# Tuning a nanobody against a cupin protein

The target is a predicted cupin-superfamily enzyme from Serpentinimonas maccroryi, possibly just one domain of it.

Target sequence: MSEHDLFRFGPLPSGEPELSRPRRDRRIAGLPLRQTWDLLDAPLQGARTFSTGLWRCEVGEWAIAFGPTEREVFTVLEGRCRIRRDDGSHVEAGPGQTIHIPPGFTGSFQVLEAVLKVYVIVE

Starting nanobody: EVQLVESGGGLVQAGGSLRLSCAASGFTFSGFNMTWYRQAPGKEREWVAAIKPDGSTYYADSVKGRFTISRDNSKNTVYLQMNSLKPEDTAVYYCNVMEVYAGGSIKLYWGQGTQVTVSS

Predicted structure:
Amino acid sequence: MSEHDLFRFGPLPSGEPELSRPRRDRRIAGLPLRQTWDLLDAPLQGARTFSTGLWRCEVGEWAIAFGPTEREVFTVLEGRCRIRRDDGSHVEAGPGQTIHIPPGFTGSFQVLEAVLKVYVIVE
Amino acid sequence: EVQLVESGGGLVQAGGSLRLSCAASGFTFSGFNMTWYRQAPGKEREWVAAIKPDGSTYYADSVKGRFTISRDNSKNTVYLQMNSLKPEDTAVYYCNVMEVYAGGSIKLYWGQGTQVTVSS
């Protein structure tokens, strides 16, 4: 997608995703396959980037750490997930619900029921 | 090198108690959150309890009121006191620490685990 075009996407992904799994040293539970349809990566001022797309993930859990300028907002379209803080407390989201992950966050991403989400990341 | 070594597991009857220990080395123990997880047969590993450097403690709902996490920074050791044990507490118990490096890199370290078996 060109950063200069108006476009619409979702709720279902189309085309070939990038595939990944959580690294072994970040894995807490399961061996979830992650599928990423990264539809736009656009430059912002100060060498930052704006990214948006769709993402699927199987049941599992892995540790996450966000950089000092990294921020994500995502809306769950299918399934259910939790963002767990270092103290074990969490925020949970199911279909239609949105989570914000702030810069510098450390904790885990837990998929309880296979997830489809739309995301926006600035970093 | 970060090392975590759990001990204190065993066989106990329902209603009984056990105290688990996790001896830590290779990092500045007093500055890190320490966490217990467990994994029952055929289930995913699950979070149980955590303790912060300031002594604040947090528990999964399933163990609240029965389990107590504590730490002794002079011995680089975290403990899990498990009271009123139930058969559903049967699991391998793991000690865990999360290291976060500059630039947002993250690494989890796990001990080998200690088996807890609660018979009815």

The site spans an arginine-rich loop (Arg23 to Gly30), a strand (Ala63 to Phe66), an acidic turn (Asp86 and Asp87), and Thr106 and Gly107. Numbering is sequential along each chain, not by an antibody scheme.

All structures here, and every gain, loss or tie, are computed rather than measured. Each candidate mutates the running best, initially the starting nanobody.

## 1. Y58N

Problem: The binder's Tyr58, in CDR2, rests against target Asp87. Is Y58N predicted to bind more poorly than the running best?

Solution: No, about equally, so it is not adopted. Asn58 only grazes the target, and binder Trp47 loses Asp87. New contacts may compensate: binder Asn33 hydrogen-bonds to Asp86's backbone, Ala50 meets Asp87, and Lys52 forms a salt bridge with it.

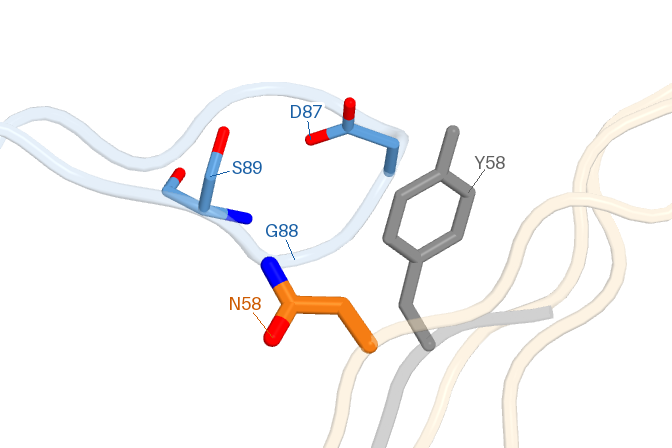
Y58N beside target Asp87, Gly88 and Ser89, with the old side chain gray, the new one orange and target residues blue. Dashes in these pictures mark polar contacts in a single prediction; some don't hold up in repeat predictions, and the text doesn't count them.

## 2. G104L + L108T

Problem: In the binder's CDR3, Gly104 skims target Ala65. Leu108 lies against Arg26, Ile28 and Ala63, and hydrogen-bonds to Asp25, backbone to backbone. Should G104L + L108T be avoided?

Solution: Yes, predicted binding drops, and no reliable complex emerges. Threonine may cover less nonpolar surface, or replacing glycine may strain the loop.

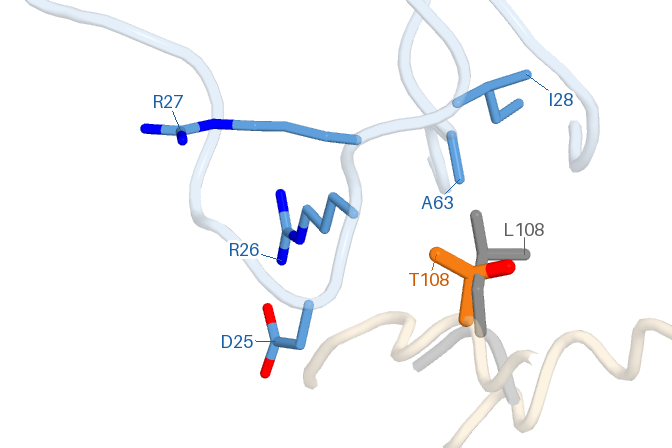
L108T with target Asp25 to Ile28 and Ala63.

## 3. L108Y

Problem: Consider L108Y alone, at the same binder leucine beside target Arg26, Ile28 and Ala63. Does it raise, lower or preserve predicted binding?

Solution: It lowers it sharply, leaving the binder's placement uncertain. Tyrosine's long, rigid ring probably fits poorly where leucine sits.

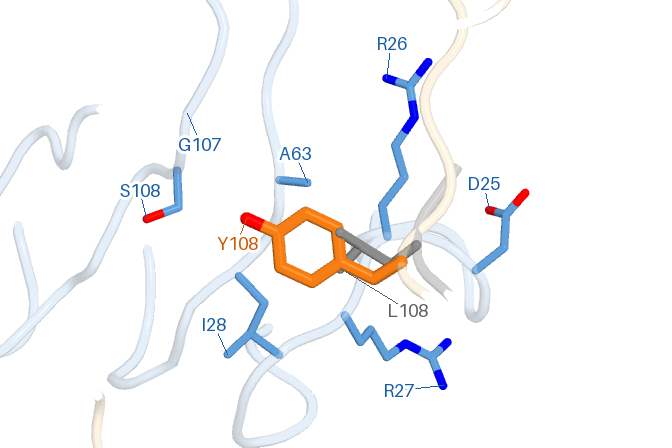
L108Y with target Asp25 to Ile28, Ala63, Gly107 and Ser108.

## 4. K52N + K107Y

Problem: Binder Lys52 (CDR2) brushes target Asp87, and Lys107 (CDR3) leans on Asp25. Is K52N + K107Y a poorer binder in the prediction?

Solution: Yes, far poorer, with no dependable binding geometry. Each mutation removes a positive charge near an aspartate, so either could be responsible.

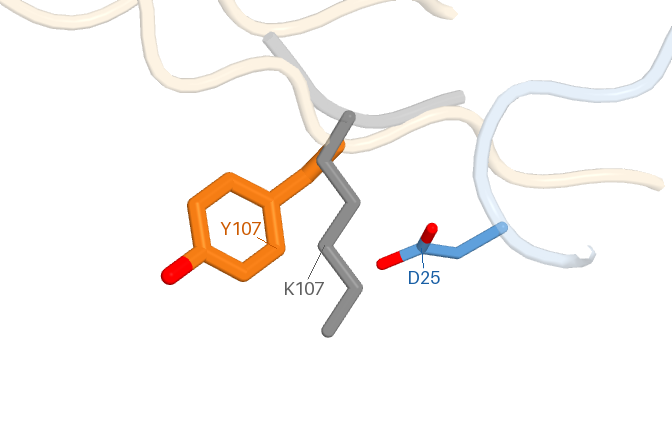
K107Y beside target Asp25.

## 5. S105R + L108I

Problem: The binder's Ser105, in CDR3, just reaches target Arg26, which Leu108 contacts along with Ile28 and Ala63. Should S105R + L108I be avoided?

Solution: Yes, predicted binding plunges and the arrangement is unresolved. Arg105 may repel the target's arginines, though isoleucine's different branching could also matter.

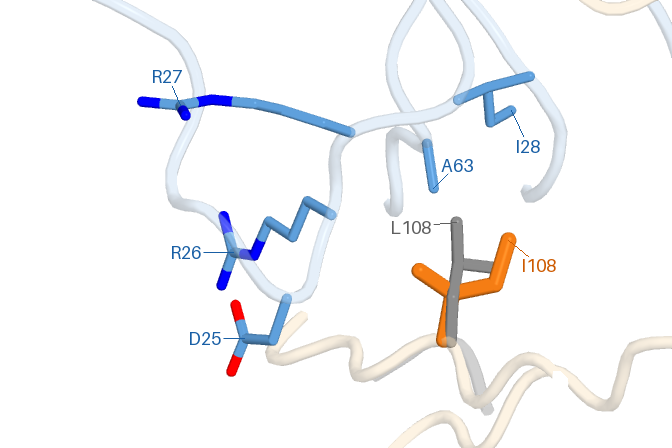
L108I with target Asp25 to Ile28 and Ala63.

## 6. N33K

Problem: Consider N33K in CDR1, where the binder's asparagine lightly touches target Asp86. Does predicted binding rise, fall or hold?

Solution: It falls steeply, and the complex cannot be modelled with confidence. Opposite charges look attractive, but lysine may be too long for this spot.

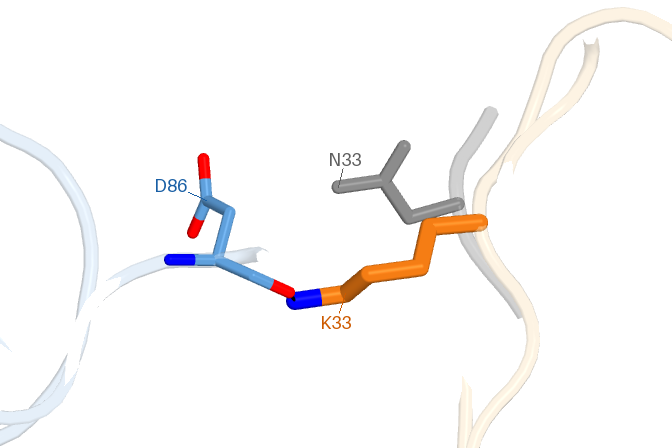
N33K beside target Asp86.

## 7. N33I + I106M

Problem: Binder Asn33 borders target Asp86. Ile106, in CDR3, nestles against Arg26 and Ala63 to Ala65, with a backbone hydrogen bond to Arg26. Is N33I + I106M expected to bind more poorly?

Solution: Yes, much more poorly, without a trustworthy placement. Isoleucine cannot offer Asp86 a side-chain hydrogen bond, and flexible methionine may suit the strand less well.

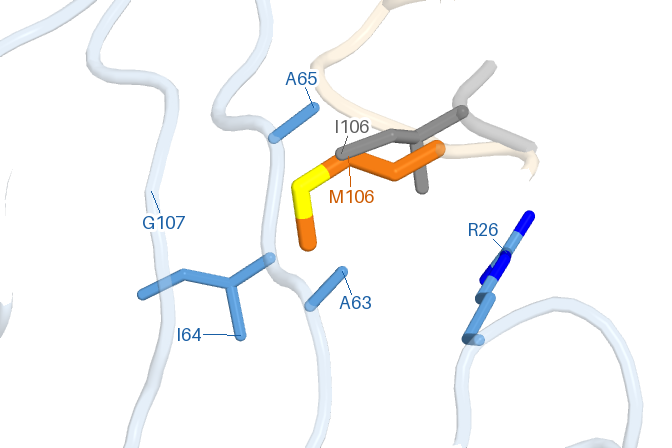
I106M laid onto the earlier design's pose, with target Arg26, Ala63 to Ala65 and Gly107.

## 8. V100S + K107L

Problem: In CDR3, binder Val100 contacts target Thr106, and Lys107 contacts Asp25. Should V100S + K107L be avoided?

Solution: Yes, predicted binding declines, and the docking is uncertain. Less nonpolar surface at position 100, or the lost charge at 107, could explain it.

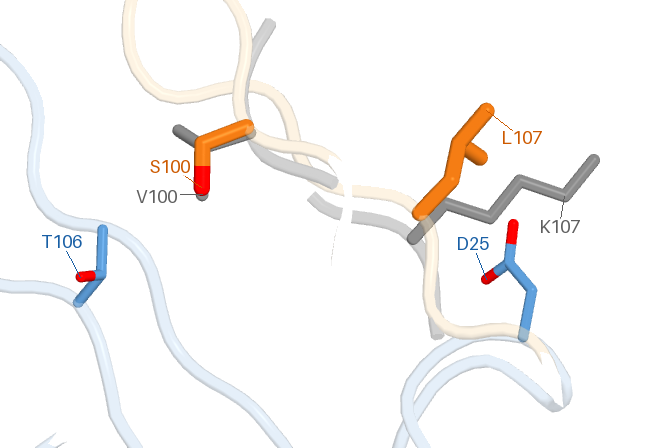
V100S + K107L with target Asp25 and Thr106.

## 9. S105E + I106V

Problem: Consider S105E + I106V. Binder Ser105 grazes target Arg26, while Ile106 sits against Arg26 and Ala63 to Ala65. Does the pair raise, lower or preserve predicted binding?

Solution: It raises it greatly, and this candidate becomes the running best. Glu105 forms salt bridges with Arg23 and Arg26. Val106 keeps isoleucine's contacts and adds a backbone hydrogen bond to Arg23. Charge pairing is a plausible cause, but neither mutation is tested alone.

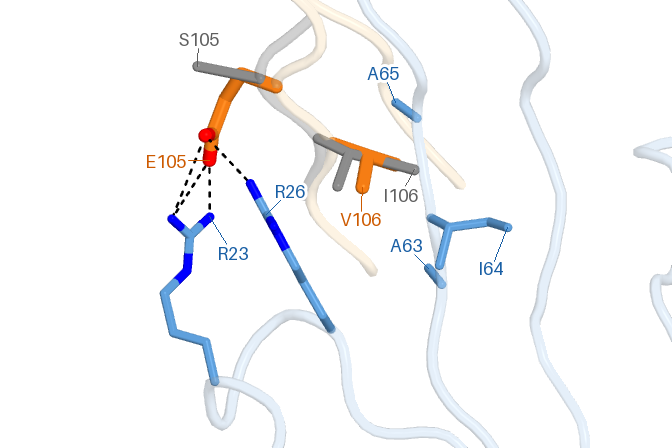
S105E + I106V with target Arg23, Arg26 and Ala63 to Ala65.

## 10. Y58H + M98L

Problem: Binder Tyr58 meets target Asp87, and Met98, in CDR3, covers Gly107. Is Y58H + M98L a poorer binder, as modelled?

Solution: Yes, far poorer. His58 retains Asp87, but Leu98 leaves Gly107 and only skims Ala63, while binder Val106 loses Ile64. Methionine's reach may matter, although histidine could share the blame.

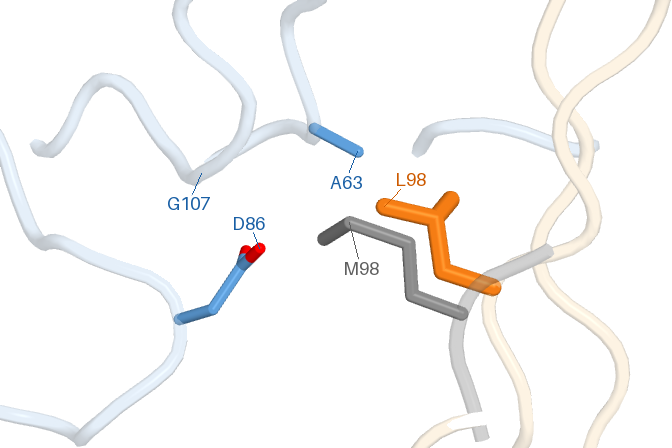
M98L with target Ala63, Asp86 and Gly107.

## 11. K107R + L108Y

Problem: Binder Lys107 adjoins target Asp25, and Leu108 fits against Arg26, Ile28 and Ala63. Should K107R + L108Y be avoided?

Solution: Yes, predicted binding drops heavily, and no credible arrangement appears. Arginine preserves the charge, so tyrosine, already costly alone, is the likelier cause.

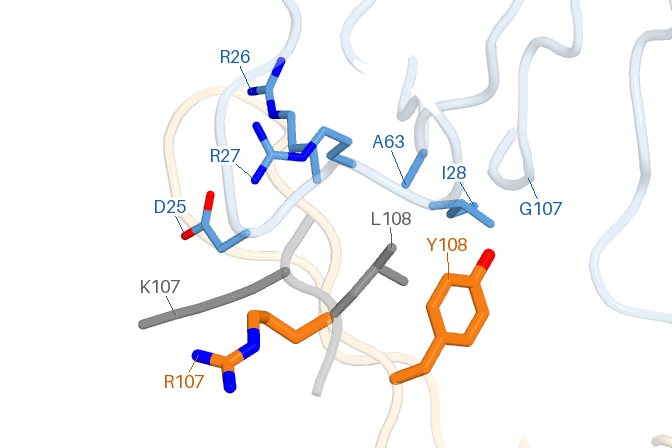
K107R + L108Y with target Asp25 to Ile28, Ala63 and Gly107.

## 12. N33K + L108I

Problem: Consider N33K + L108I. Binder Asn33 brushes target Asp86 and Asp87, while Leu108 engages Asp25, Arg26, Ile28 and Ala63. Does predicted binding rise, fall or hold?

Solution: It falls sharply. Lys33 gains a salt bridge and a hydrogen bond to Asp86, and Ile108 keeps leucine's contacts, though binder Met98 loses Gly107. The contacts hardly explain so large a loss: a new salt bridge guarantees nothing.

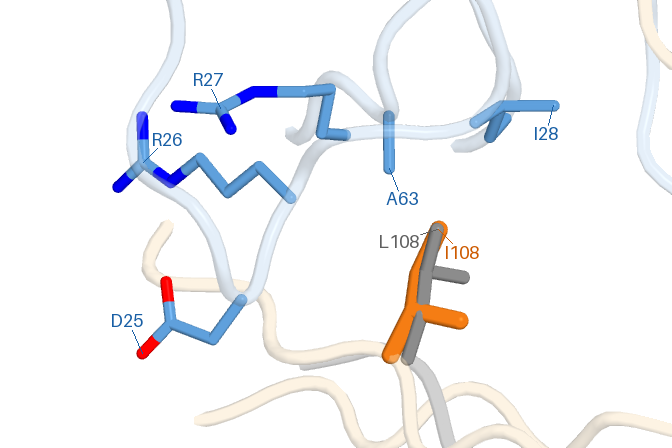
L108I with target Asp25 to Ile28 and Ala63.

## 13. K52R + K107N

Problem: In the running best, binder Lys52 forms a salt bridge with target Asp87, and Lys107 rests on Asp25. Is K52R + K107N predicted to bind more poorly?

Solution: Yes, by a wide margin. Arg52 keeps the bridge, whereas Asn107 makes only glancing contact with Arg23 and Asp25. That points toward position 107 without clearing the bulkier arginine.

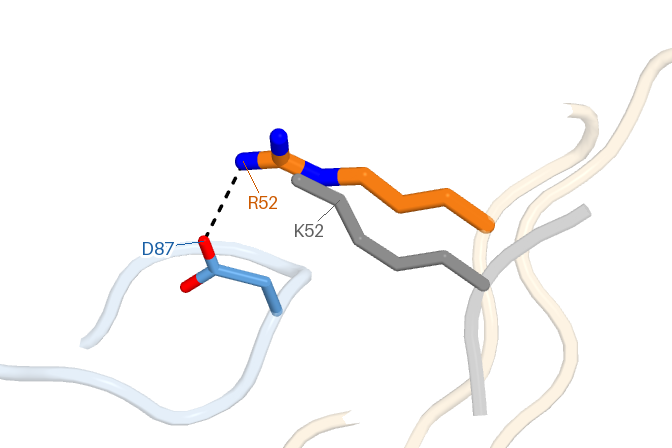
K52R beside target Asp87.

## 14. K52E + E105W

Problem: Binder Lys52 pairs with target Asp87, and Glu105 with Arg23 and Arg26. Should K52E + E105W be avoided?

Solution: Yes, predicted binding falls steeply, with no convincing complex. Glu52 would probably repel Asp87, and tryptophan cannot form salt bridges with the arginines.

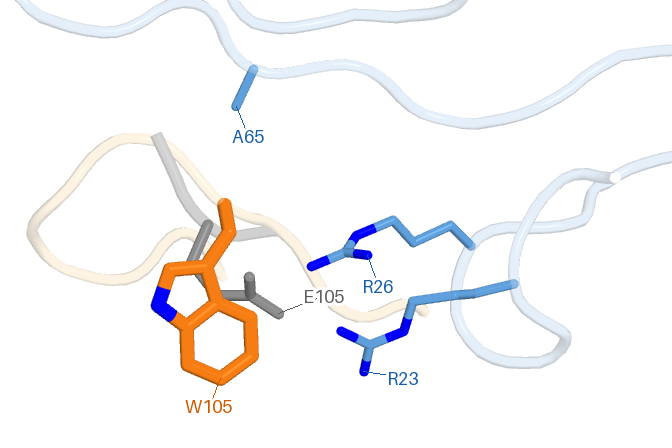
E105W with target Arg23, Arg26 and Ala65.

## 15. Y58N

Problem: Consider Y58N again, now alongside Glu105 and Val106. Binder Tyr58 still lies against target Asp87. Does the mutation raise, lower or preserve predicted binding?

Solution: It raises it, giving a new running best. Asn58's small amide side chain now sits at the turn, and the residue hydrogen-bonds to Asp87's backbone. That bond is absent in candidate 1, so the benefit seems to depend on how the rest of the binder is seated.

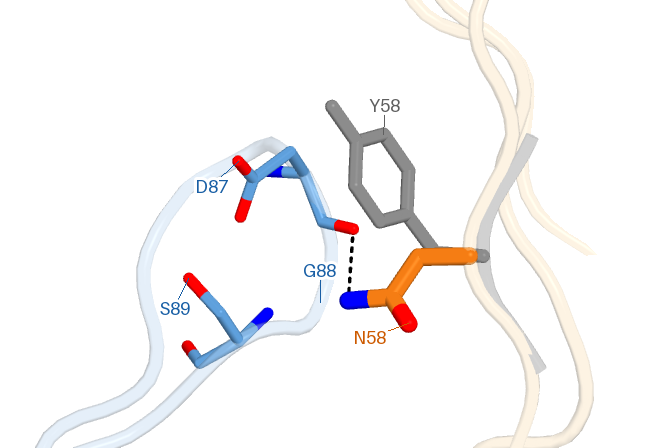
Y58N beside target Asp87, Gly88 and Ser89.

## 16. G104P + V106P

Problem: Binder Gly104 skims target Arg26 and Ala65 to Gly67. Val106 contacts Arg26 and Ala63 to Ala65, with backbone hydrogen bonds to Arg23 and Arg26. Is G104P + V106P expected to bind more poorly?

Solution: Yes, far more poorly. Pro104 grazes only Ala65, and Pro106 keeps the packing but loses the Arg23 bond. Binder Glu105 settles against Arg26 and escapes Asp25's like charge, evidently not enough. Prolines may constrain CDR3 unfavorably.

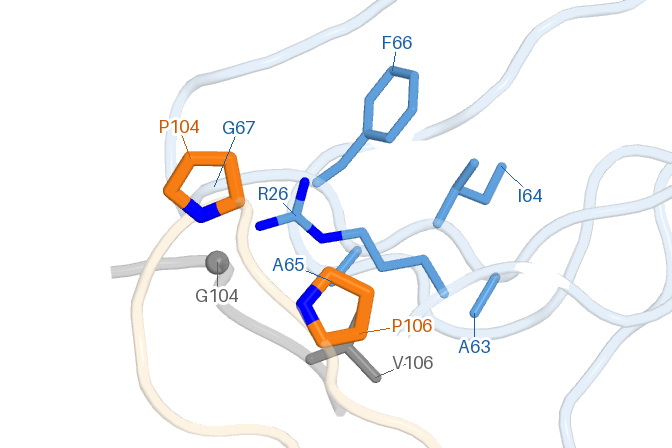
G104P + V106P with target Arg26 and Ala63 to Gly67.

## What this target wants

The overall best is candidate 15, carrying Y58N + S105E + I106V. It is predicted to bind far better than the start, with a confidently modelled interface.

Final sequence: EVQLVESGGGLVQAGGSLRLSCAASGFTFSGFNMTWYRQAPGKEREWVAAIKPDGSTNYADSVKGRFTISRDNSKNTVYLQMNSLKPEDTAVYYCNVMEVYAGGEVKLYWGQGTQVTVSS

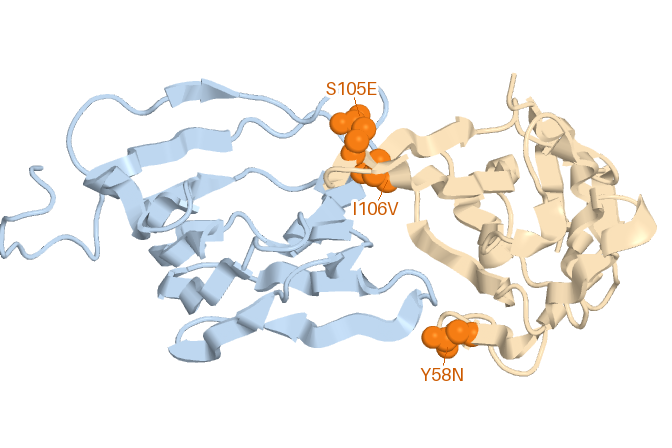
The final complex, target pale blue and binder pale orange, with side chains that differ from the start as orange spheres.

In CDR3, the predictions favor acidic Glu105 facing target Arg23 and Arg26, despite nearby Asp25, together with compact Val106 against the Ala63 strand. They favor keeping Lys107 beside Asp25 and aliphatic Leu108 against Ile28, which framework Tyr37 and Trp110 also contact. Binder Met98 and Val100 supply nonpolar cover for target Gly107 and Thr106.

At the acidic turn, they favor positive Lys52 for Asp87, with small, polar Asn33 and Asn58 bonding to the target's backbone.

They disfavor tyrosine at binder position 108 and lysine at 33, each costly alone. Replacing Gly104, Met98 or either interface lysine, putting arginine or tryptophan at 105, and adding CDR3 prolines also look risky, though that evidence comes only from paired mutations.